# Minibinder design against 6-phosphogluconolactonase

An arginine projects from a helix of 6-phosphogluconolactonase from Pelagibacteraceae bacterium TMED247, amid hydrophobic side chains and lysine-rich loops. This is the site addressed by a 92-residue minibinder. All structures and binding outcomes here come from computation, not from measurement.

Target sequence: MIYKNMKIIRKSTEKLLIDSFVRAFKKKAKKKEAEKKRLSFVLTGGPSPIKLYRELSKIELNWKNIDFFWGDERFVSKNSIHSNYNMAMKEFLRFIKIKKKQIYSLNTINISPKSSSKMYERKIKEYFKSNKMKFDIFLLGMGDDGHIASIFPKDLQSTSKDVTRLVSRDDFKRITINIKVINNSRDIYLWLNTLKKTKIYNSLKNIKKSKIPVNYLKKKNTTIFCIK

Starting binder: MIRFSDEQLENLMLAFFMLMIDNDDDDDDDEEDDAYYAALKAFIAVASDENLERFEKKMAQIRRIQGKAKPSPKRRRMIDDIVAEVDARRGR

Modelled complex:
């Protein structure tokens, strides 16, 4: 069998990279609408998607056909600058026409982190009405250590079979969708919006994957958007 | 002197957006809605004229974008009260 390589989209500027993402996103959204199916879109935090979110908020699209999830979240108030929900709401979701039920956020108030993780897992399972969690577009950034979502190098030895899990770090407790579910997605979009992030990925991509979370991404499902 | 940071104003805008957002459920009695409303009322009561003007401009933007959203009857009453209180503070 010929091994399928992952798709790479390289652009000279972030503006051109965003344009290519927008084209790919609109094509997927229109196809889902034509099939009379909803599109599930998993969001990421951090500074890397901010410009992308702003530009997505300005396009004309049937946003009512799109459901929004998070790949990971810090266990903090939704009003915190550290909340991935907070950033996505500020930069993106408040500017598009959607219903409250389209926003599948985590509950982080008056609940334990463990219960919050289980509640999010149940919410995802109920959305798909099965144990087959197949998101349509899973957007990911990458940390300098190659982590994706809240799957860090030291978390790669986890045997968790759950949809979500709790990850404890010195700064935050975090809830993350597990790598098996990420890899089951129809499309994984890795957003490397700067030359610096692109160079870091290139330095990590040939390191043994047992040490580098981003190298666990299933190549046939993954498109890398990066700067040249 | 301004007592509300840009971050605090943005969070108030998110609270207003969450009251405005379209919703199918008639029985939506959300504790979050009560908290959003309370925060907005507290702000309007004490905001400087400058902060209130900044808030009013952002509120108008959300209302234009969300257009024909259909929030629950409870949230609609909250929105109407908030708008009326802003108008009263602005001499309208």
């Amino acid at each position: 069998m010929i091994y399928k390589n992952m798709k790479i989209i390289r652009k000279s500027t972030e503006k051109l990279l965003i344009d290519s993402f927008v084209r790919a996103f609109k094509k997927k959204a229109k196809k889902k609408e034509a099939e009379k199916k909803r599109l599930s879109f998993v969001l990421t935090g951090g500074p890397s998607p901010i410009k992308l979110y702003r530009e997505l908020s300005k396009i004309e699209l049937n946003w009512k056909n799109i459901d929004f999830f998070w790949g990971d979240e810090r266990f903090v108030s939704k009003n915190s600058i550290h909340s991935n929900y907070n950033m996505a709401m500020k930069e993106f979701l408040r500017f598009i026409k959607i219903k409250k039920k389209q926003i599948y956020s985590l509950n982080t108030i008056n609940i334990s982190p463990k219960s919050s993780s289980k509640m999010y897992e149940r919410k995802i399972k109920e959305y798909f009405k099965s144990n087959k969690m197949k998101f349509d577009i899973f957007l990911l950034g990458m940390g300098d250590d190659g982590h994706i979502a809240s799957i860090f190098p030291k978390d790669l030895q986890s045997t968790s079979k759950d949809v979500t899990r709790l990850v404890s770090r010195d700064d935050f407790k975090r809830i993350t969708i597990n790598i098996k579910v990420i890899n089951n997605s129809r499309d994984i979009y890795l957003w490397l919006n700067t030359l610096k992030k692109t160079k870091i990925y290139n330095s990590l991509k040939n390191i043994k994957k047992s040490k580098i979370p981003v190298n666990y991404l299933k190549k046939k499902n993954t498109t890398i958007f990066c700067i040249k | 002197m301004i007592r509300f940071s840009d971050e605090q104003l943005e969070n108030l805008m998110l609270a207003f957006f969450m009251l405005m957002i379209d919703n199918d459920d008639d029985d939506d009695d959300d504790e979050e809605d009560d908290a959003y409303y309370a925060a907005l009322k507290a702000f309007i009561a004490v905001a400087s004229d400058e902060n209130l003007e900044r808030f009013e401009k952002k509120m108008a933007q959300i209302r234009r974008i969300q257009g024909k959203a259909k929030p629950s009857p409870k949230r609609r009453r909250m929105i109407d009260d908030i708008v009326a209180e802003v108008d009263a503070r602005r001499g309208r």

The arginine is target R94. Substitutions are always in the binder, and each design is compared with the parent, the best so far, which stays unless a replacement is named.

Design 1. E to G at position 10 and D to A at position 22 replace acids that form salt bridges with target R94 and K64, respectively. Predicted binding is about unchanged. Both bridges vanish, while binder F17 reaches target I98 and binder I21 makes a backbone hydrogen bond with target K100, which may compensate.

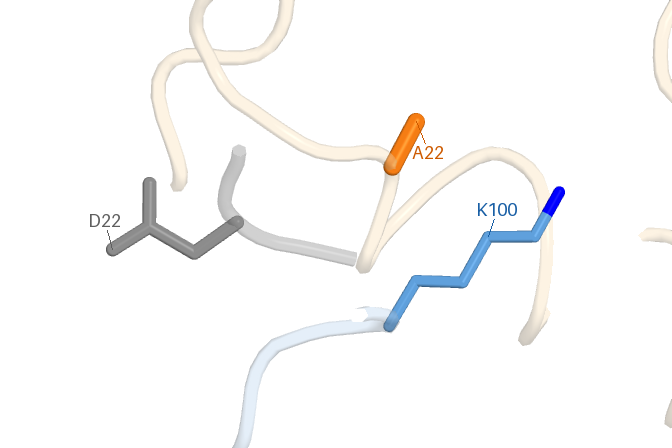
D to A at position 22 near target K100, with the old binder overlaid on the new pose; close-ups show old side chains gray, new ones orange and target residues blue. Only one of the repeated predictions is pictured each time, with dashes for its possible hydrogen bonds; the description keeps to bonds found in a majority of the models.

Design 2. The substitutions are F to Y at position 17, M to K at 18, I to M at 21 and E to A at 32. Binder F17 rests on target M89 and R94, I21 on target I98 to K100, and M18 on target K100, which E32 only grazes. The design is predicted to bind far worse. No reliable pose emerges; a new lysine beside target K100 may be repelled, but no substitution is isolated.

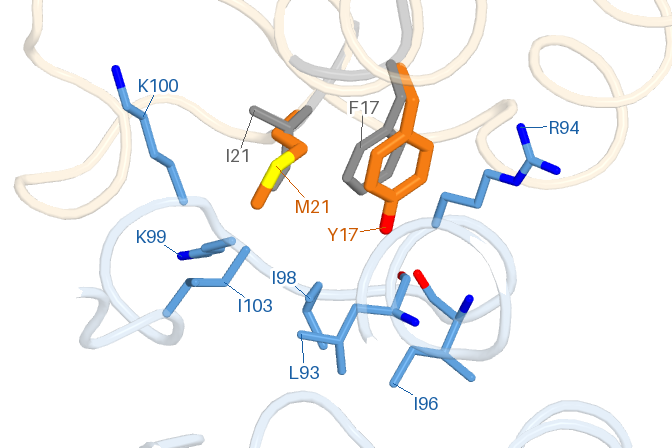
I to M at 21 and F to Y at 17, overlaid on the parent's pose near target L93, R94 and I98 to K100.

Design 3. E to D at position 10 shortens the acid touching target K90 and R94, and I to A at 65 trims the helix 3 residue on target F95. The pair is predicted to bind worse. Both residues keep their partners, so the contacts do not explain the drop, though alanine offers the ring less surface.

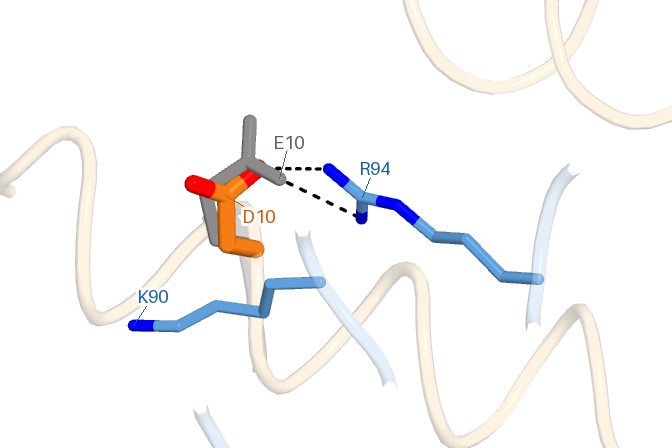
E to D at position 10, with target K90 and R94.

Design 4. M to I at position 13 changes a residue that skims target R94, and K to E at 74 a helix 4 residue with no lasting target contact. This design is predicted to bind better and becomes the parent. Neither residue gains a contact, although binder Q61 now meets target F95 and binder K58 approaches target R94. A more negative binder may suit this basic site, but the cause is unresolved.

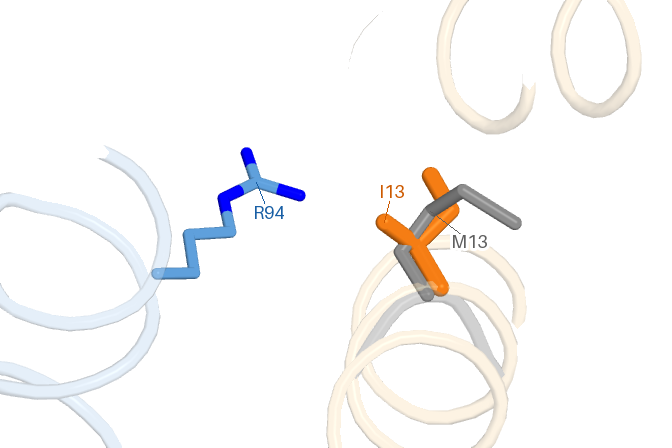
M to I at position 13, with target R94.

Design 5. E to N at position 7 alters the residue against target I81, while D to A at 22 removes the acid paired with target K64. Predicted binding holds level. Binder N7 keeps that packing and hydrogen-bonds to target K90, and binder F17 reaches target L93 and I98. These gains may offset lost salt bridges to target K64 and K101.

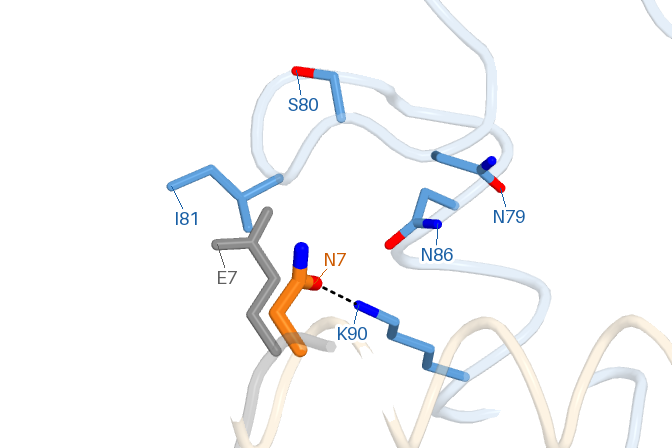
E to N at position 7, with target N79, I81, N86 and K90.

Design 6. This design combines E to W at position 7, I to Y at 13, M to K at 18 and I to W at 65. The old residues lie by target I81, R94, K100 and F95, respectively. It is predicted to bind much worse, with no dependable pose. The large rings may crowd the interface, and the lysine at 18, shared with design 2, is also suspect.

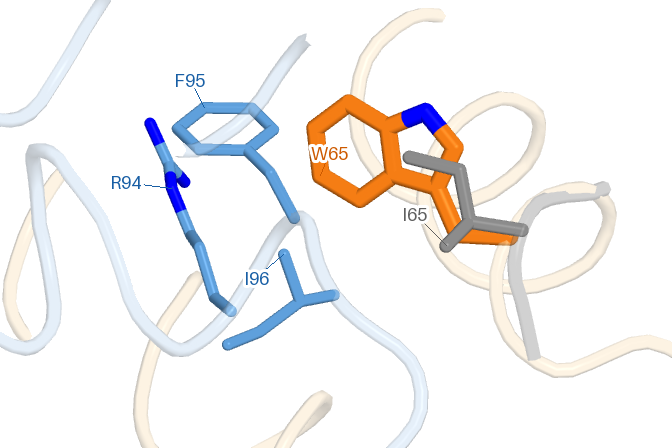
I to W at position 65, overlaid on the parent's pose near target R94, F95 and I96.

Design 7. E to N at position 7 comes with N to S at 23, K to A at 58 and Q to R at 61. Binder E7 touches target I81, N23 has no stable partner, K58 lies near target R94, and Q61 rests on target F95. The combination is predicted to bind better and is the new parent. Binder N7 hydrogen-bonds to target K90, S23 meets target K100, and R61 stays on target F95. Binder I13, D27 and I65 also gain contacts with target R94, K100 and I96, respectively. Relief of repulsion at 58 plausibly helps, though credit belongs to the set.

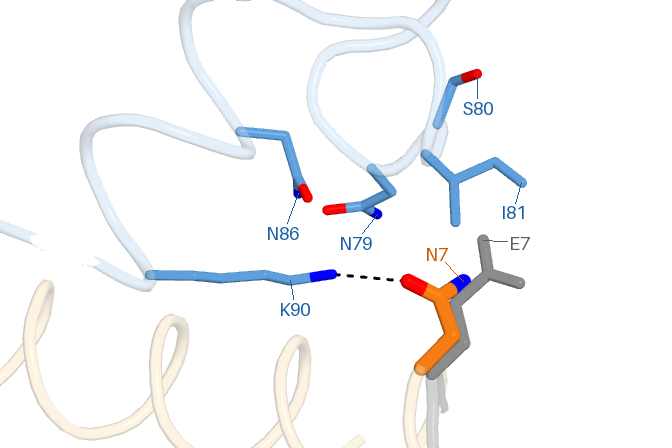
E to N at position 7, among target N79, S80, I81, N86 and K90.

Design 8. The substitutions are N to F at position 7, F to L at 17, I to L at 21 and I to V at 65. The old residues touch, in turn, target I81 and K90, M89 and R94, I98 to K100, and F95 to K97. The result is predicted to bind worse. Binder F7 spreads over target N79 to I81 and N86 but cannot hydrogen-bond to target K90. The others lose target M89, K99 and K97, respectively, suggesting a looser fit.

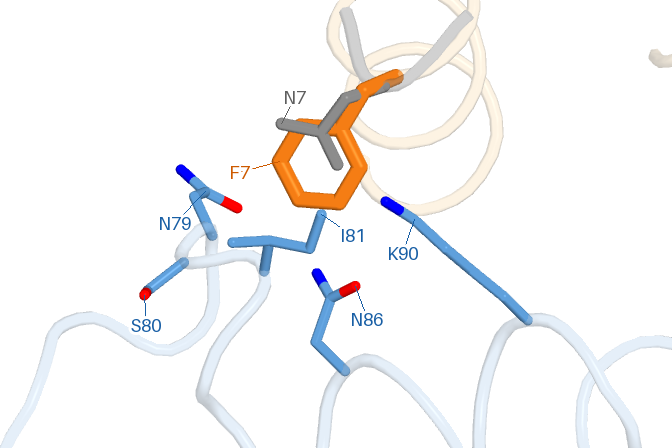
N to F at position 7, with target N79 to I81, N86 and K90.

Design 9. E to Y at position 10 and L to I at 14 change residues on target K90 and R94. D to E at 22 and D to N at 24 change loop acids paired with target K64, and with K99 and K101, respectively. Predicted binding stays much the same. Binder Y10 packs without a salt bridge, I14 touches only target M89, and N24 loses its bridges. The longer E22 pairs with both target K64 and K99, perhaps compensating.

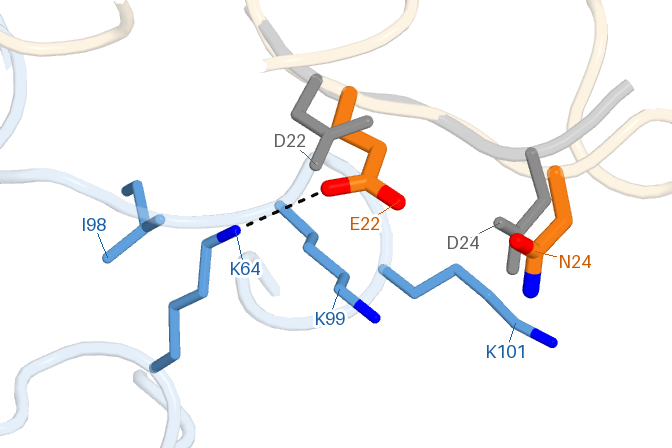
D to E at 22 and D to N at 24, with target K64, K99 and K101.

Design 10. D to A at position 22 removes the partner of target K64, and L to A at 40 shrinks a helix 2 residue with no regular target contact. This design is predicted to bind worse. Binder D24 also loses its bridges to target K99 and K101. Since A22 is tolerated in designs 1 and 5, the cost may arise from weaker packing within the binder at 40, or from the different parent.

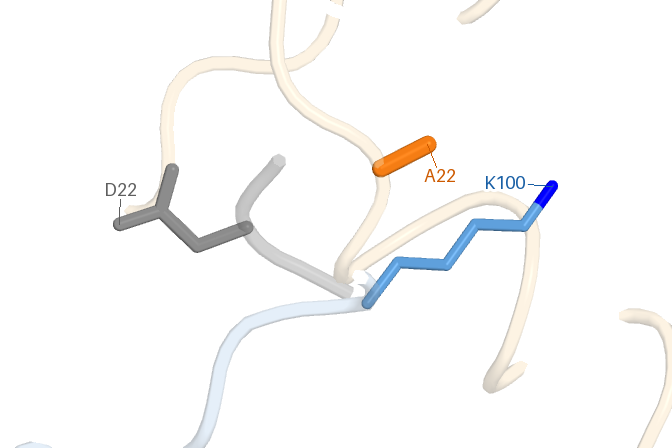
D to A at position 22 near target K100, with the old binder overlaid on the new pose.

Design 11. N to K at position 11 replaces an amide hydrogen-bonded to target N86, K90 and the N79 backbone. I to L at 65 reshapes the residue on target F95 to K97. The pair is predicted to bind far worse. Binder L65 keeps its partners and adds a backbone hydrogen bond, whereas K11 merely rests on target N79. The lost amide network is the likelier cause, although it is not isolated.

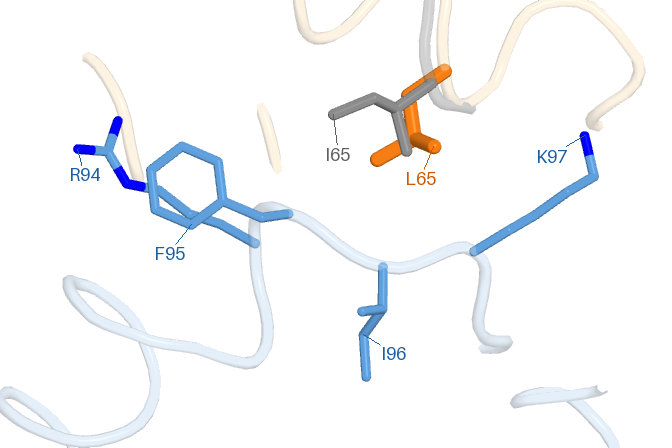
I to L at position 65, with target R94 to K97.

Design 12. I to Q at position 13 and L to M at 14 change neighbours that both lie against target R94. The design is predicted to bind worse. Binder Q13 hydrogen-bonds to the arginine, M14 retains only target M89 and K90, and binder loop contacts with target I98 and K100 thin out. Other designs tolerate losing the R94 contact at 14, so that alone is an unlikely explanation.

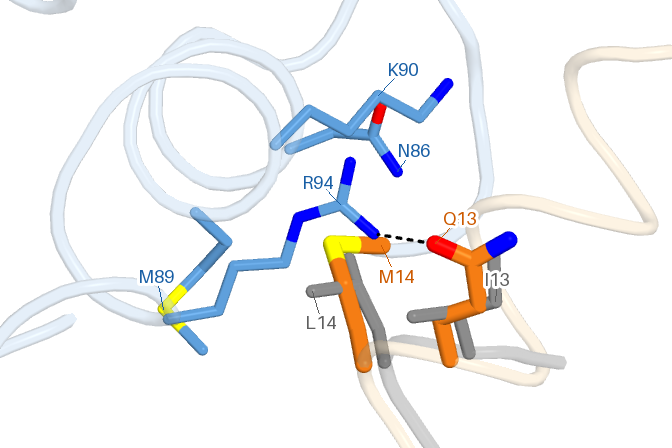
L to M at 14 and I to Q at 13, with target M89, K90 and R94.

Design 13. L to V at position 14 shortens the residue on target M89, K90 and R94, and Q to H at 66 replaces a hydrogen-bond partner of the target I96 backbone. Predicted binding is comparable to the parent's. Binder V14 loses target R94, but H66 bonds to that residue's backbone. Binder F17 and M18 reach target L93 and M89, possibly making up the packing.

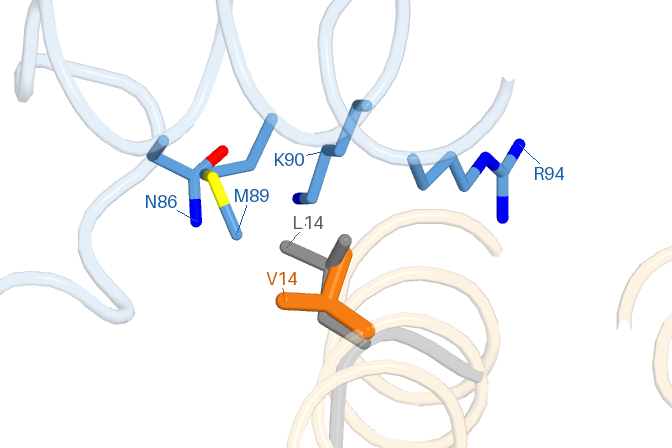
L to V at position 14, with target N86, M89, K90 and R94.

Design 14. L to Q at position 14 puts an amide where leucine meets target M89, K90 and R94; I to Y at 65 puts a ring where isoleucine meets target F95 to K97. There is little predicted change. Binder Y65 keeps only target F95. Binder Q14 and N7 hydrogen-bond to target N86 as N11 lets go of it, so polar partners appear to be exchanged.

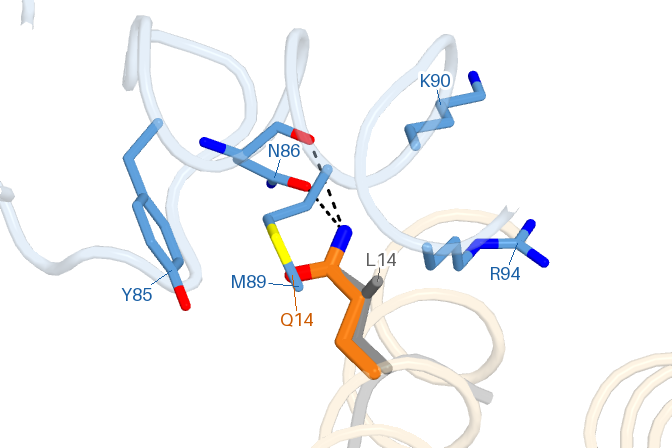
L to Q at position 14, with target Y85, N86 and M89.

Design 15. E to K at position 10 and E to I at 32 replace acids paired with target R94 and K100. I to L at 13 and Q to L at 66 alter contacts with target R94 and the I96 backbone. This set is predicted to bind much worse and yields no trustworthy pose. Since uncharged residues at 10 are tolerated, repulsion from the lysine is a plausible contributor.

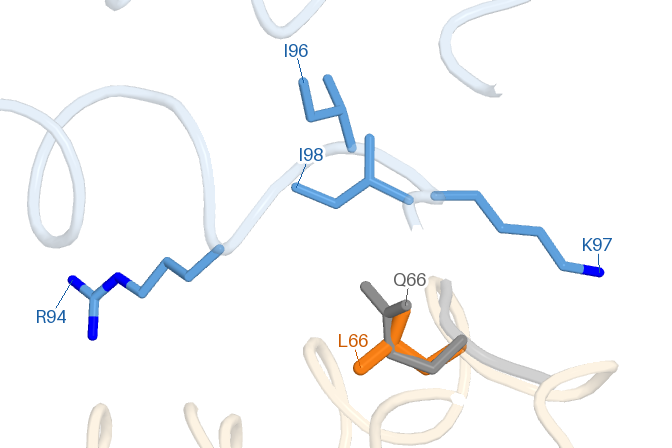
Q to L at position 66, overlaid on the parent's pose near target R94 and I96 to I98.

Design 16. The substitutions are N to H at position 7, E to N at 10, L to K at 14 and E to T at 32. The first three old residues all touch target K90, while E32 pairs with target K100. Predicted binding is essentially unaltered. Binder H7 hydrogen-bonds to the target N79 backbone, N10 to target R94, and K14 to target N79, N86 and the K78 backbone. T32 has no partner, so new hydrogen bonds may balance lost salt bridges.

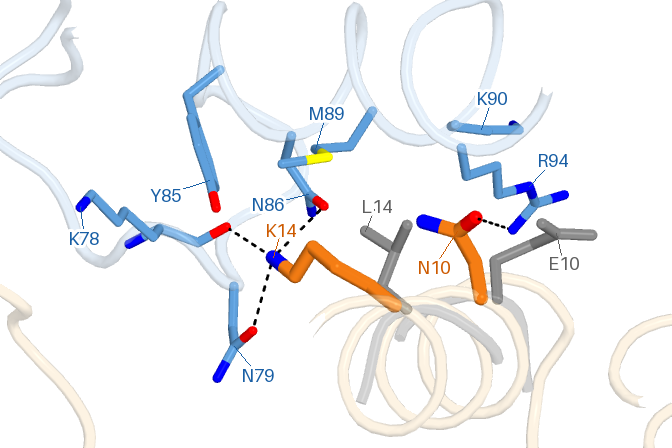
L to K at 14 and E to N at 10, with target K78, N79, N86 and R94.

The best overall is design 7, which also carries the substitutions of design 4 and is predicted to bind better than the start.

Final binder: MIRFSDNQLENLILAFFMLMIDSDDDDDDDEEDDAYYAALKAFIAVASDENLERFEKAMARIRRIQGKAKPSPERRRMIDDIVAEVDARRGR

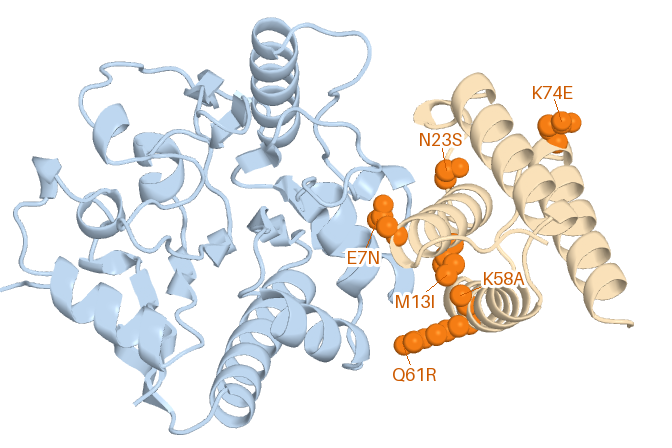
The final complex, with the target pale blue, the binder pale orange and side chains that differ from the start as orange spheres.

## What the target wants

The predictions favor a binder whose first helix presents an amide at 11 to target N79, N86 and K90, with hydrophobic F17, M18 and I21 running from target M89 to K100. On helix 3, they favor I65 against target F95 to K97, though tyrosine is tolerated in one combination, and a hydrogen-bond donor at 66. The binder loop suits acids facing target K64, K99 and K101, although its individual salt bridges can be traded. Binder positions 10 and 14 accept varied side chains, including polar ones.

The improvements come with I13 and E74, then N7, S23, A58 and R61, and both sets remove a lysine. The predictions argue against lysine at binder positions 10, 11 or 18, shrinking L40, and adding several bulky rings at once. Because substitutions always come in groups, these preferences remain inferences.